The target was a bacterial pyrrolo-quinoline quinone repeat domain-containing protein.

Target sequence: MNDTSPAPGSLLITAFNGLVAAYDRASGDTVWTFAVPGKSVPGVRPRPTSAELREGRVFVFSGGAEGTFTKRVFLEVHALDAGSGRLLWAQRVDSEQSSTFAGGTMLVEQGQVIVSHRETLTAFDADSGEPQWSRVSEHGGGGLHSPLLQLVVEGARGRLLT

Starting binder sequence: DDDDDDEKYRKKMLKLHQKVIAAFFKYVRELREGEPGDDALAEFLSGSDDPDMAGLVKQFKNLVEQYRRQQ

The two are predicted to dock like this:
């Protein structure tokens, strides 16, 4: 019988509805959980939540809100240590001070976490969370995986110059 | 804030996460036993048109991709 079990310590991630969970691939045991902090976006169900496991880190992408009467909605990234779920850094991507939620997407690639929100792309250093660049997308806030939007990202990184 | 409501919501969400991961490990087990993995996926997906189920299907597909990438 071939042993196709993953190496010890390998993880699988689920991320939805304001919760992230990590599981040991070999045993199926829960290793850690992470509850997205703060309040969910009013009127948006389920709470926008996703995650990417990359090179020993989990990048959690979520929607949130703050304020009492005039709520401000935003997108956030929480970077977690993959083995422990410990928070390493967090960043918020705001639009104008508005209660209207637009959503967005996240791409983790080449040492950067890139967030698309409305017409703006914002990149953070994956290790430190430091903001690196921001650009207005000619094609609006479409998914980062569209071919045209990917060219905008590559242009912002200077990778189209040869 | 009402911590009891937050705690109840987190417990409910954890149950949904556990449902997805349990279905995924059943899928992995069936692959190891020589069954086609596509049948286990199809059975998980065939239950109902529950909107919560569509989100769980996305998570299940994500787990498959994570697993394949790690091999």
């Amino acid at each position: 019988m071939n042993d196709t079990s993953p190496a010890p310590g390998s993880l699988l991630i689920t991320a939805f509805n304001g919760l992230v969970a990590a599981y040991d691939r070999a045993s199926g045991d829960t290793v850690w959980t992470f509850a997205v902090p703060g309040k969910s976006v009013p009127g948006v169900r389920p709470r926008p939540t996703s995650a990417e496991l990359r090179e020993g880190r989990v990048f959690v992408f979520s929607g949130g809100a703050e304020g009492t009467f005039t709520k401000r909605v935003f997108l956030e990234v929480h970077a977690l240590d993959a083995g422990s779920g410990r928070l390493l850094w967090a960043q918020r991507v705001d639009s104008e001070q508005s209660s209207t939620f637009a959503g967005g997407t996240m791409l983790v690639e080449q040492g950067q976490v890139i967030v698309s929100h409305r017409e703006t792309l914002t990149a953070f250093d994956a290790d430190s969370g430091e903001p690196q660049w921001s650009r207005v997308s000619e094609h609006g806030g479409g998914g980062l995986h569209s071919p045209l939007l990917q060219l905008v990202v590559e242009g912002a990184r200077g990778r189209l110059l040869t | 804030d009402d911590d009891d409501d937050d705690e109840k919501y987190r417990k409910k969400m954890l149950k949904l996460h556990q449902k997805v991961i349990a279905a995924f490990f059943k899928y992995v087990r069936e692959l190891r036993e020589g069954e086609p993995g596509d049948d286990a996926l199809a059975e998980f997906l065939s239950g109902s048109d529950d909107p919560d189920m569509a989100g769980l299907v996305k998570q299940f597909k994500n787990l498959v991709e994570q697993y394949r990438r790690q091999q």

All structures and binding changes were computed predictions, not laboratory measurements.

## Trial 1: L63D

The starting binder served as the first template. In its third helix, L63D put aspartate in place of a leucine that rested against the target's L12 and T14. The substitution appeared to leave predicted affinity far lower, and it was discarded.

D63 found no steady partner, the binder shifted, and its Q59 and Q66 lost contacts too. A charge was probably costly where a nonpolar side chain had covered the target's strand.

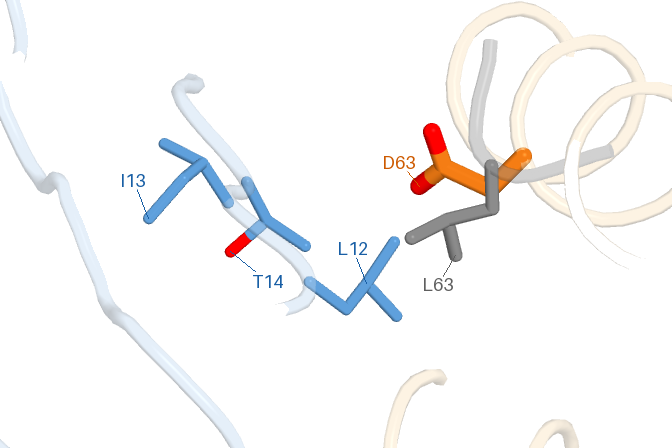
L63D beside target L12, I13 and T14, with the old side chain in gray, the new one in orange and target residues in blue. Throughout, dashed lines are the polar contacts of just the one model drawn; the text follows the consensus of the predictions, so the two can differ.

## Trial 2: Q71W

Q71W placed tryptophan at the binder's last position, where glutamine only grazed the target's R25. Per the model, this probably lowered affinity, so the template stayed as it was.

W71 made equally little contact with R25. The large ring gained no real packing, but the contacts did not explain the decline.

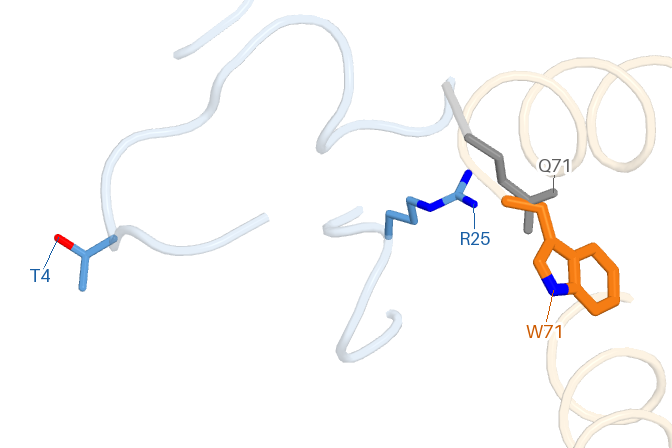
Q71W with target T4 and R25.

## Trial 3: G55V

G55V added a side chain to helix 3, at a glycine with no steady target contact. As a result, affinity was predicted to rise, and the variant became the template.

V55 lay against F16, an aromatic residue on a target strand. Covering more of that nonpolar ring was a likely source of the gain, and replacing a flexible glycine may also have steadied the helix.

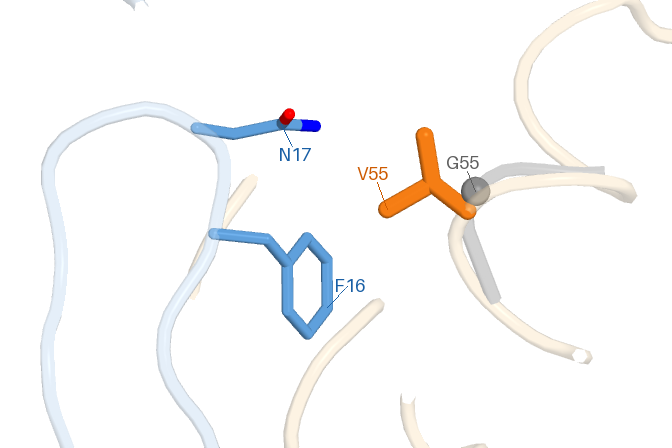
G55V with target F16 and N17.

## Trial 4: I21F

In helix 1, I21F exchanged an isoleucine that touched the target's Y23 for phenylalanine. In silico, affinity fell far below that of the template, and isoleucine was retained.

F21 reached both L12 and Y23 of the target, but the binder shifted. Its acidic N-terminus gained salt bridges to target K39 and R45, while its L16 lost contact with target F16 and its H17 lost a hydrogen bond to that residue's backbone. The larger ring seemingly pushed the helix away from contacts worth more than the new ones.

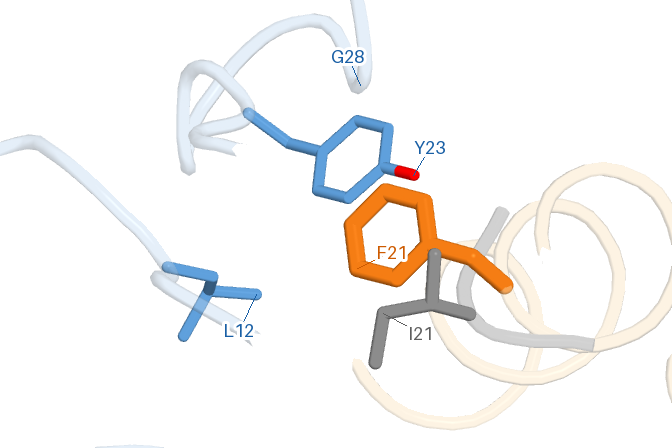
I21F with target L12, Y23 and G28, the old binder laid onto the new pose.

## Trial 5: V20Q

V20Q introduced glutamine at a helix 1 valine that lightly brushed the target's T14 and F16. It would seem from the prediction that this left affinity much lower, and the substitution was dropped.

Q20 held no steady contact, and the binder adopted a different pose. Valine may have fitted a confined space that could not take a longer side chain, so a light contact need not mean room to spare.

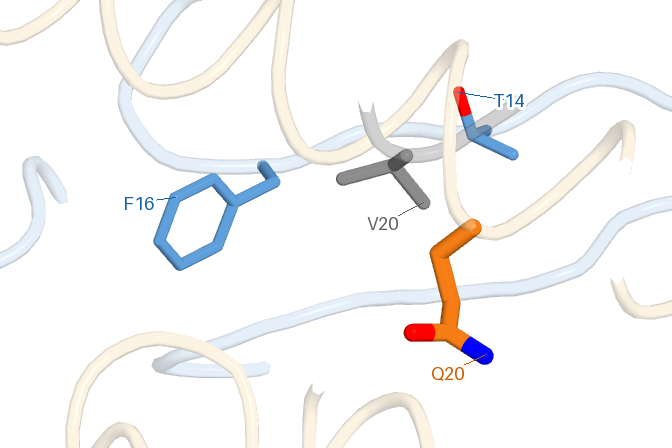
V20Q with target T14 and F16.

## Trial 6: Q71P

Q71P replaced the terminal glutamine, which had no consistent target contact in this comparison. According to the model, affinity probably did not change, and the template was kept.

P71 skimmed target R25, while binder F25 gained contact with target S27 and binder Q70 gained a backbone hydrogen bond to R25. Proline often disrupts a helix, but just beyond the end of helix 3 it presumably had little to disturb.

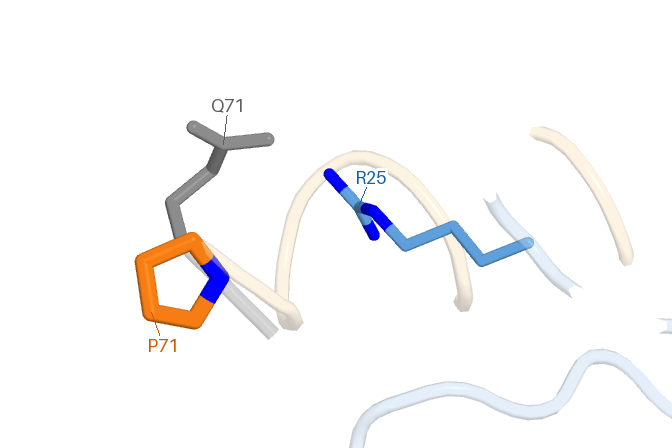
Q71P with target R25.

## Trial 7: F25Q

F25Q removed a helix 1 ring that lay across the target's L12, R25 and G28. Predicted affinity was lost as a result, so phenylalanine stayed.

Of those partners Q25 kept only G28, and binder R10 also lost contact with target L19. A narrow, polar amide probably could not replace a broad ring that spanned both a strand and the nearby loop.

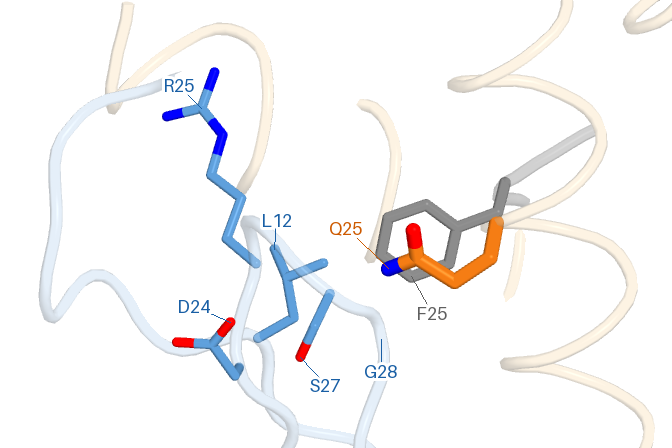
F25Q with target L12, D24, R25, S27 and G28.

## Trial 8: L14M

L14M lengthened a helix 1 residue that just reached the target's L19 and T33. The variant's computed affinity was on par with the template's, and it was not carried forward.

M14 settled more fully against both residues, and binder H17 gained a hydrogen bond to the backbone of target L19. The cost of ordering a flexible methionine may have offset these additions.

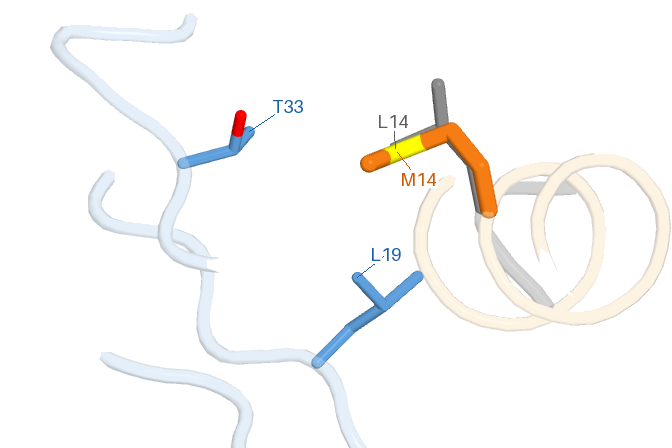
L14M with target L19 and T33.

## Trial 9: M13K

M13K put lysine in place of a helix 1 methionine that leaned on the target's N17 and L19. This appeared to leave modelled affinity far lower, and the template was unchanged.

K13 hydrogen-bonded to the backbone of N17 but gave up methionine's packing. The binder shifted, and although its L14 gained a contact, its R10 and L63 lost some packing. The new hydrogen bond was probably poor compensation for bringing a charge to a nonpolar patch.

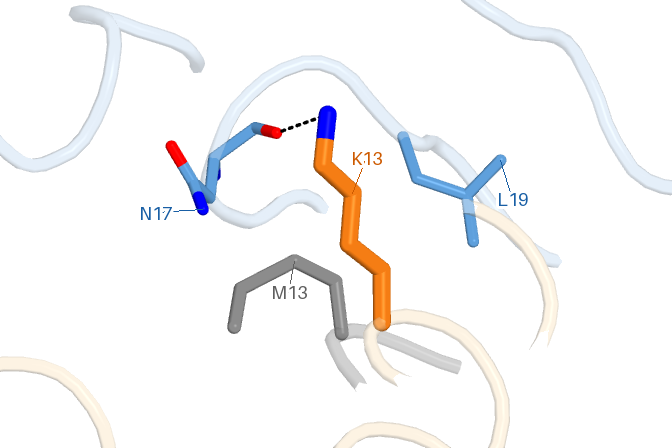
M13K with target N17 and L19.

## Trial 10: F24Q

F24Q swapped a helix 1 phenylalanine, seated against the target's L12, for glutamine. Per the model, affinity probably dropped sharply, and the substitution was set aside.

The variant could not be placed on the target with confidence, so its contacts could not be interpreted. The ring may have been needed both to cover L12 and to support the binder's own fold.

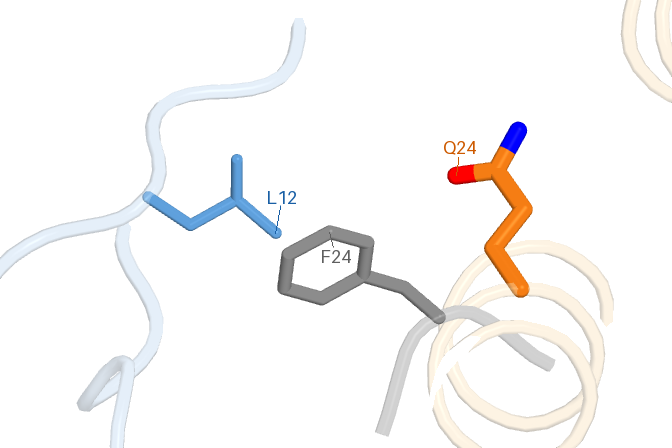
F24Q with target L12.

## Trial 11: D52Y

In helix 3, D52Y replaced an aspartate that made only glancing contact with the target's N17. The result was a predicted gain in affinity, and this variant, which also carried G55V, became the template.

Y52 likewise only brushed N17, so the contacts did not account for the improvement. Removing a charge from the edge of the interface may have made it easier to shed water there, but this remained conjecture.

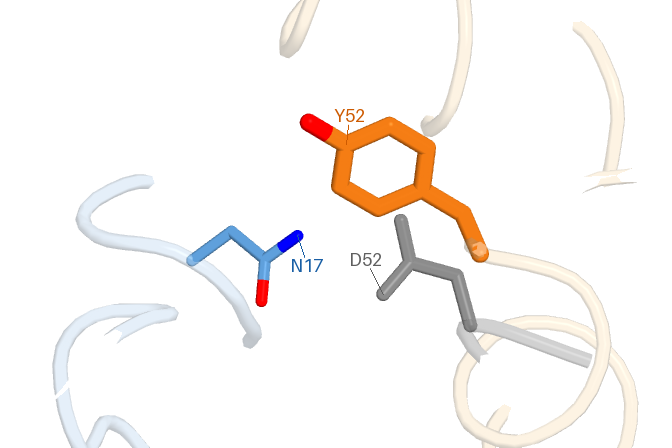
D52Y with target N17.

## Trial 12: F24I

F24I returned to the binder phenylalanine that rested on the target's L12, this time with isoleucine. In silico, affinity declined steeply relative to the template, which kept F24.

I24 made no steady target contact, and binder Y67 also lost its hold on L12, despite added contacts from binder L14 and F25. Together with F24Q, this suggested that being nonpolar was not enough here, and that the ring's reach and shape mattered.

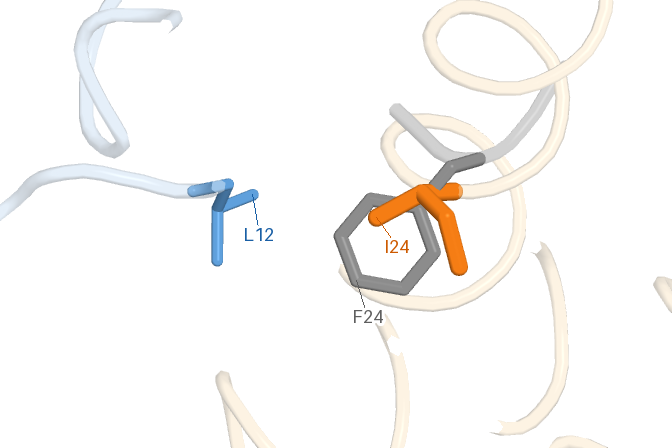
F24I with target L12.

## Trial 13: Y9K

Y9K placed lysine early in helix 1, where tyrosine lay against R45 in a target loop. The substitution seemed to leave predicted affinity much lower and was not adopted.

K9 had no lasting partner. Binder Y67 came away from target L12, although new contacts formed with target F16 and P46. An aromatic ring can lie flat against arginine, whereas lysine brings a like charge, which plausibly explained the loss.

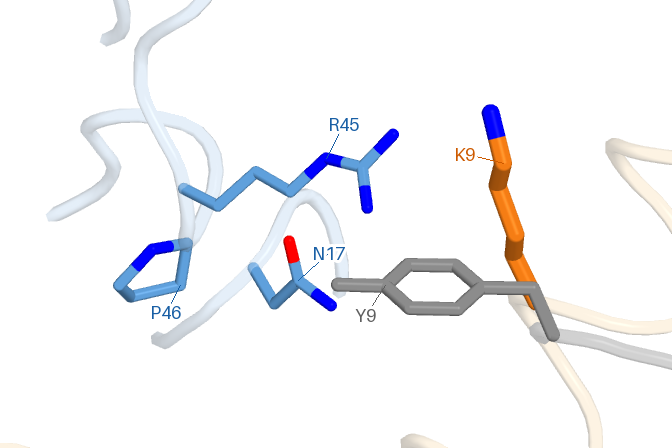
Y9K with target N17, R45 and P46.

## Trial 14: Y67E

Y67E put glutamate at a helix 3 tyrosine that touched the target's L12 and R25 and made a backbone hydrogen bond to R25. The model indicated a probable large fall in affinity, so tyrosine was retained.

No reliable binding arrangement emerged. Glutamate could in principle pair with R25, but the site more likely depended on a ring that covered both the leucine and the arginine.

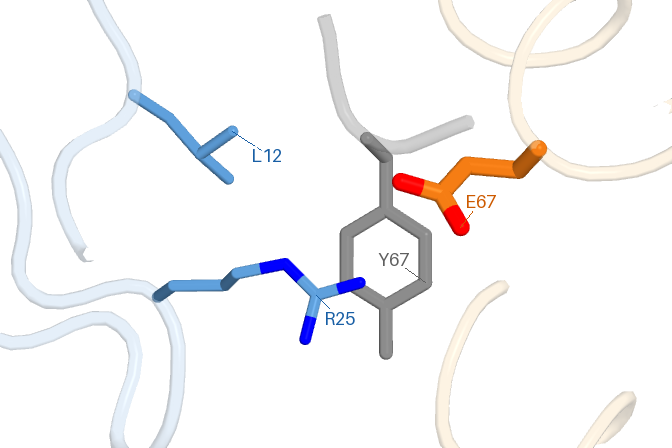
Y67E with target L12 and R25, the variant laid onto the earlier design's pose.

## Trial 15: L56Y

L56Y enlarged a helix 3 leucine that sat against the target's F16. As a result, computed affinity decreased, and leucine stayed in the template.

Y56 still met F16, and binder V20 now did too, but binder L63 lost contact with target L12. Fitting the bulkier ring may have loosened the packing farther along helix 3.

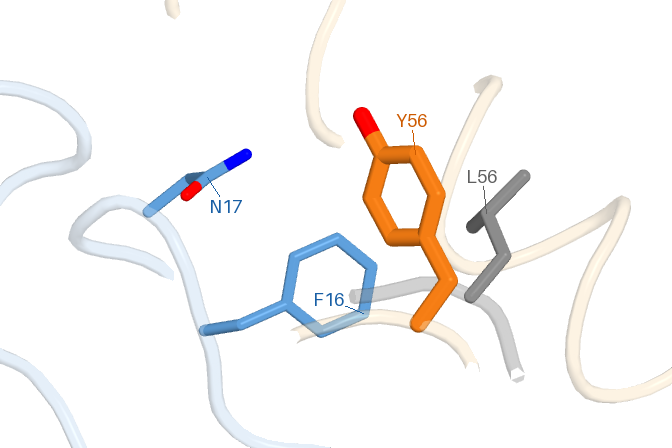
L56Y with target F16 and N17.

## Trial 16: Q71M

Q71M put methionine at the binder's C-terminus, where glutamine scarcely reached the target's R25. In silico, affinity roughly matched that of the template, which was left unchanged.

M71 remained on the fringe of R25, and binder F25 gained contact with target S27. Like tryptophan and proline, methionine apparently sat too far out to add useful packing.

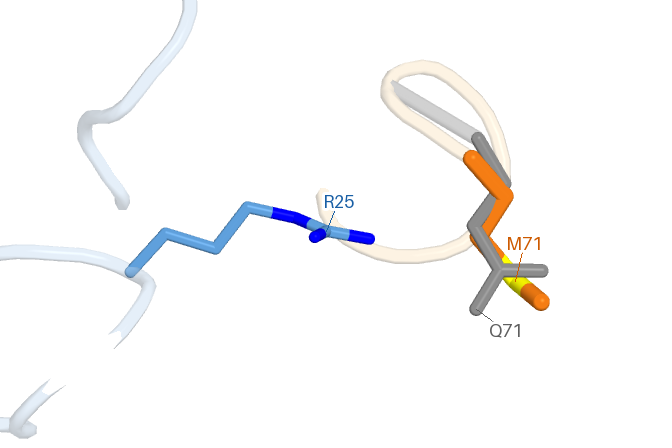
Q71M with target R25.

## Trial 17: V20M

V20M replaced the helix 1 valine that, in this template, lightly touched the target's T14. It would seem that predicted affinity ended up far lower, and the substitution was discarded.

M20 made no steady target contact. Some contacts appeared elsewhere, but binder L16 parted from target F16, and binder H17 lost its packing against target A15 and its hydrogen bond to the F16 backbone. Since polar glutamine and nonpolar methionine both fared badly, length or shape was the likelier problem.

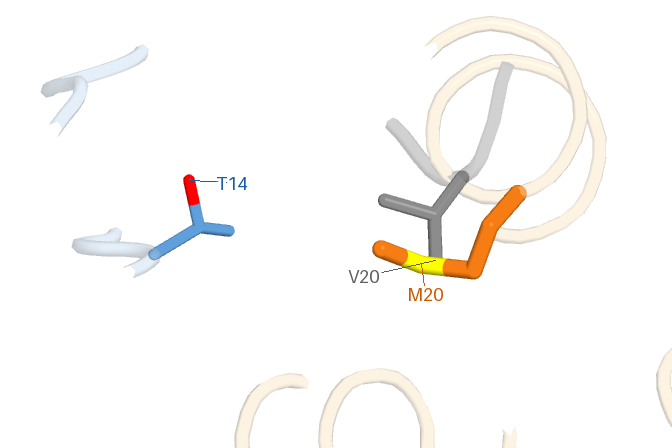
V20M with target T14.

## The final design

The best design carried G55V and D52Y. It was predicted to bind better than the starting binder, with a confidently modelled interface.

Final binder sequence: DDDDDDEKYRKKMLKLHQKVIAAFFKYVRELREGEPGDDALAEFLSGSDDPYMAVLVKQFKNLVEQYRRQQ

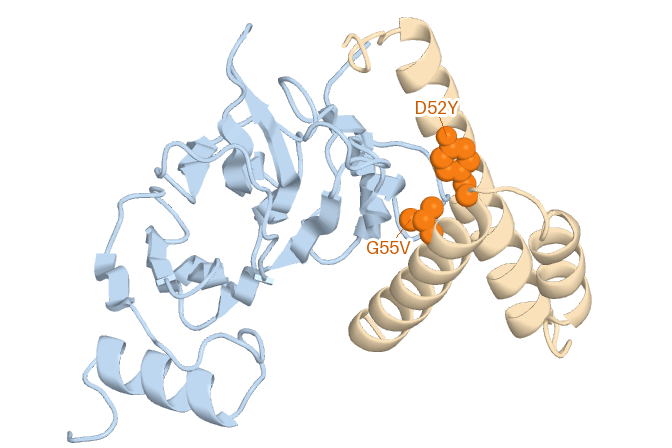
The whole final complex, with the target in pale blue, the binder in pale orange and the G55V and D52Y side chains as orange spheres.

## What the target wanted from a binder

The predictions favored nonpolar cover, supplied by helices 1 and 3, around the target's L12 and F16. At L12, this meant aromatic rings at binder positions 24, 25 and 67 and leucine at 63. At F16, valine was preferred to glycine at binder position 55, and leucine to tyrosine at 56. Farther out, the model favored binder M13 against target L19, binder Y9 against target R45 and, for unclear reasons, tyrosine over aspartate at binder position 52.

The binder's H17, Q59, Q66 and Q70 hydrogen-bonded to the backbone of the target strand running from L11 to F16. They seemed worth preserving, although no trial tested them directly.

The predictions argued against trading the packing residues for charged side chains or glutamine, shrinking F24, or enlarging the compact, branched V20 and I21. The substitutions tried at binder positions 14 and 71 offered no benefit. Extra contacts were not enough to raise predicted affinity, especially when established ones were lost in exchange.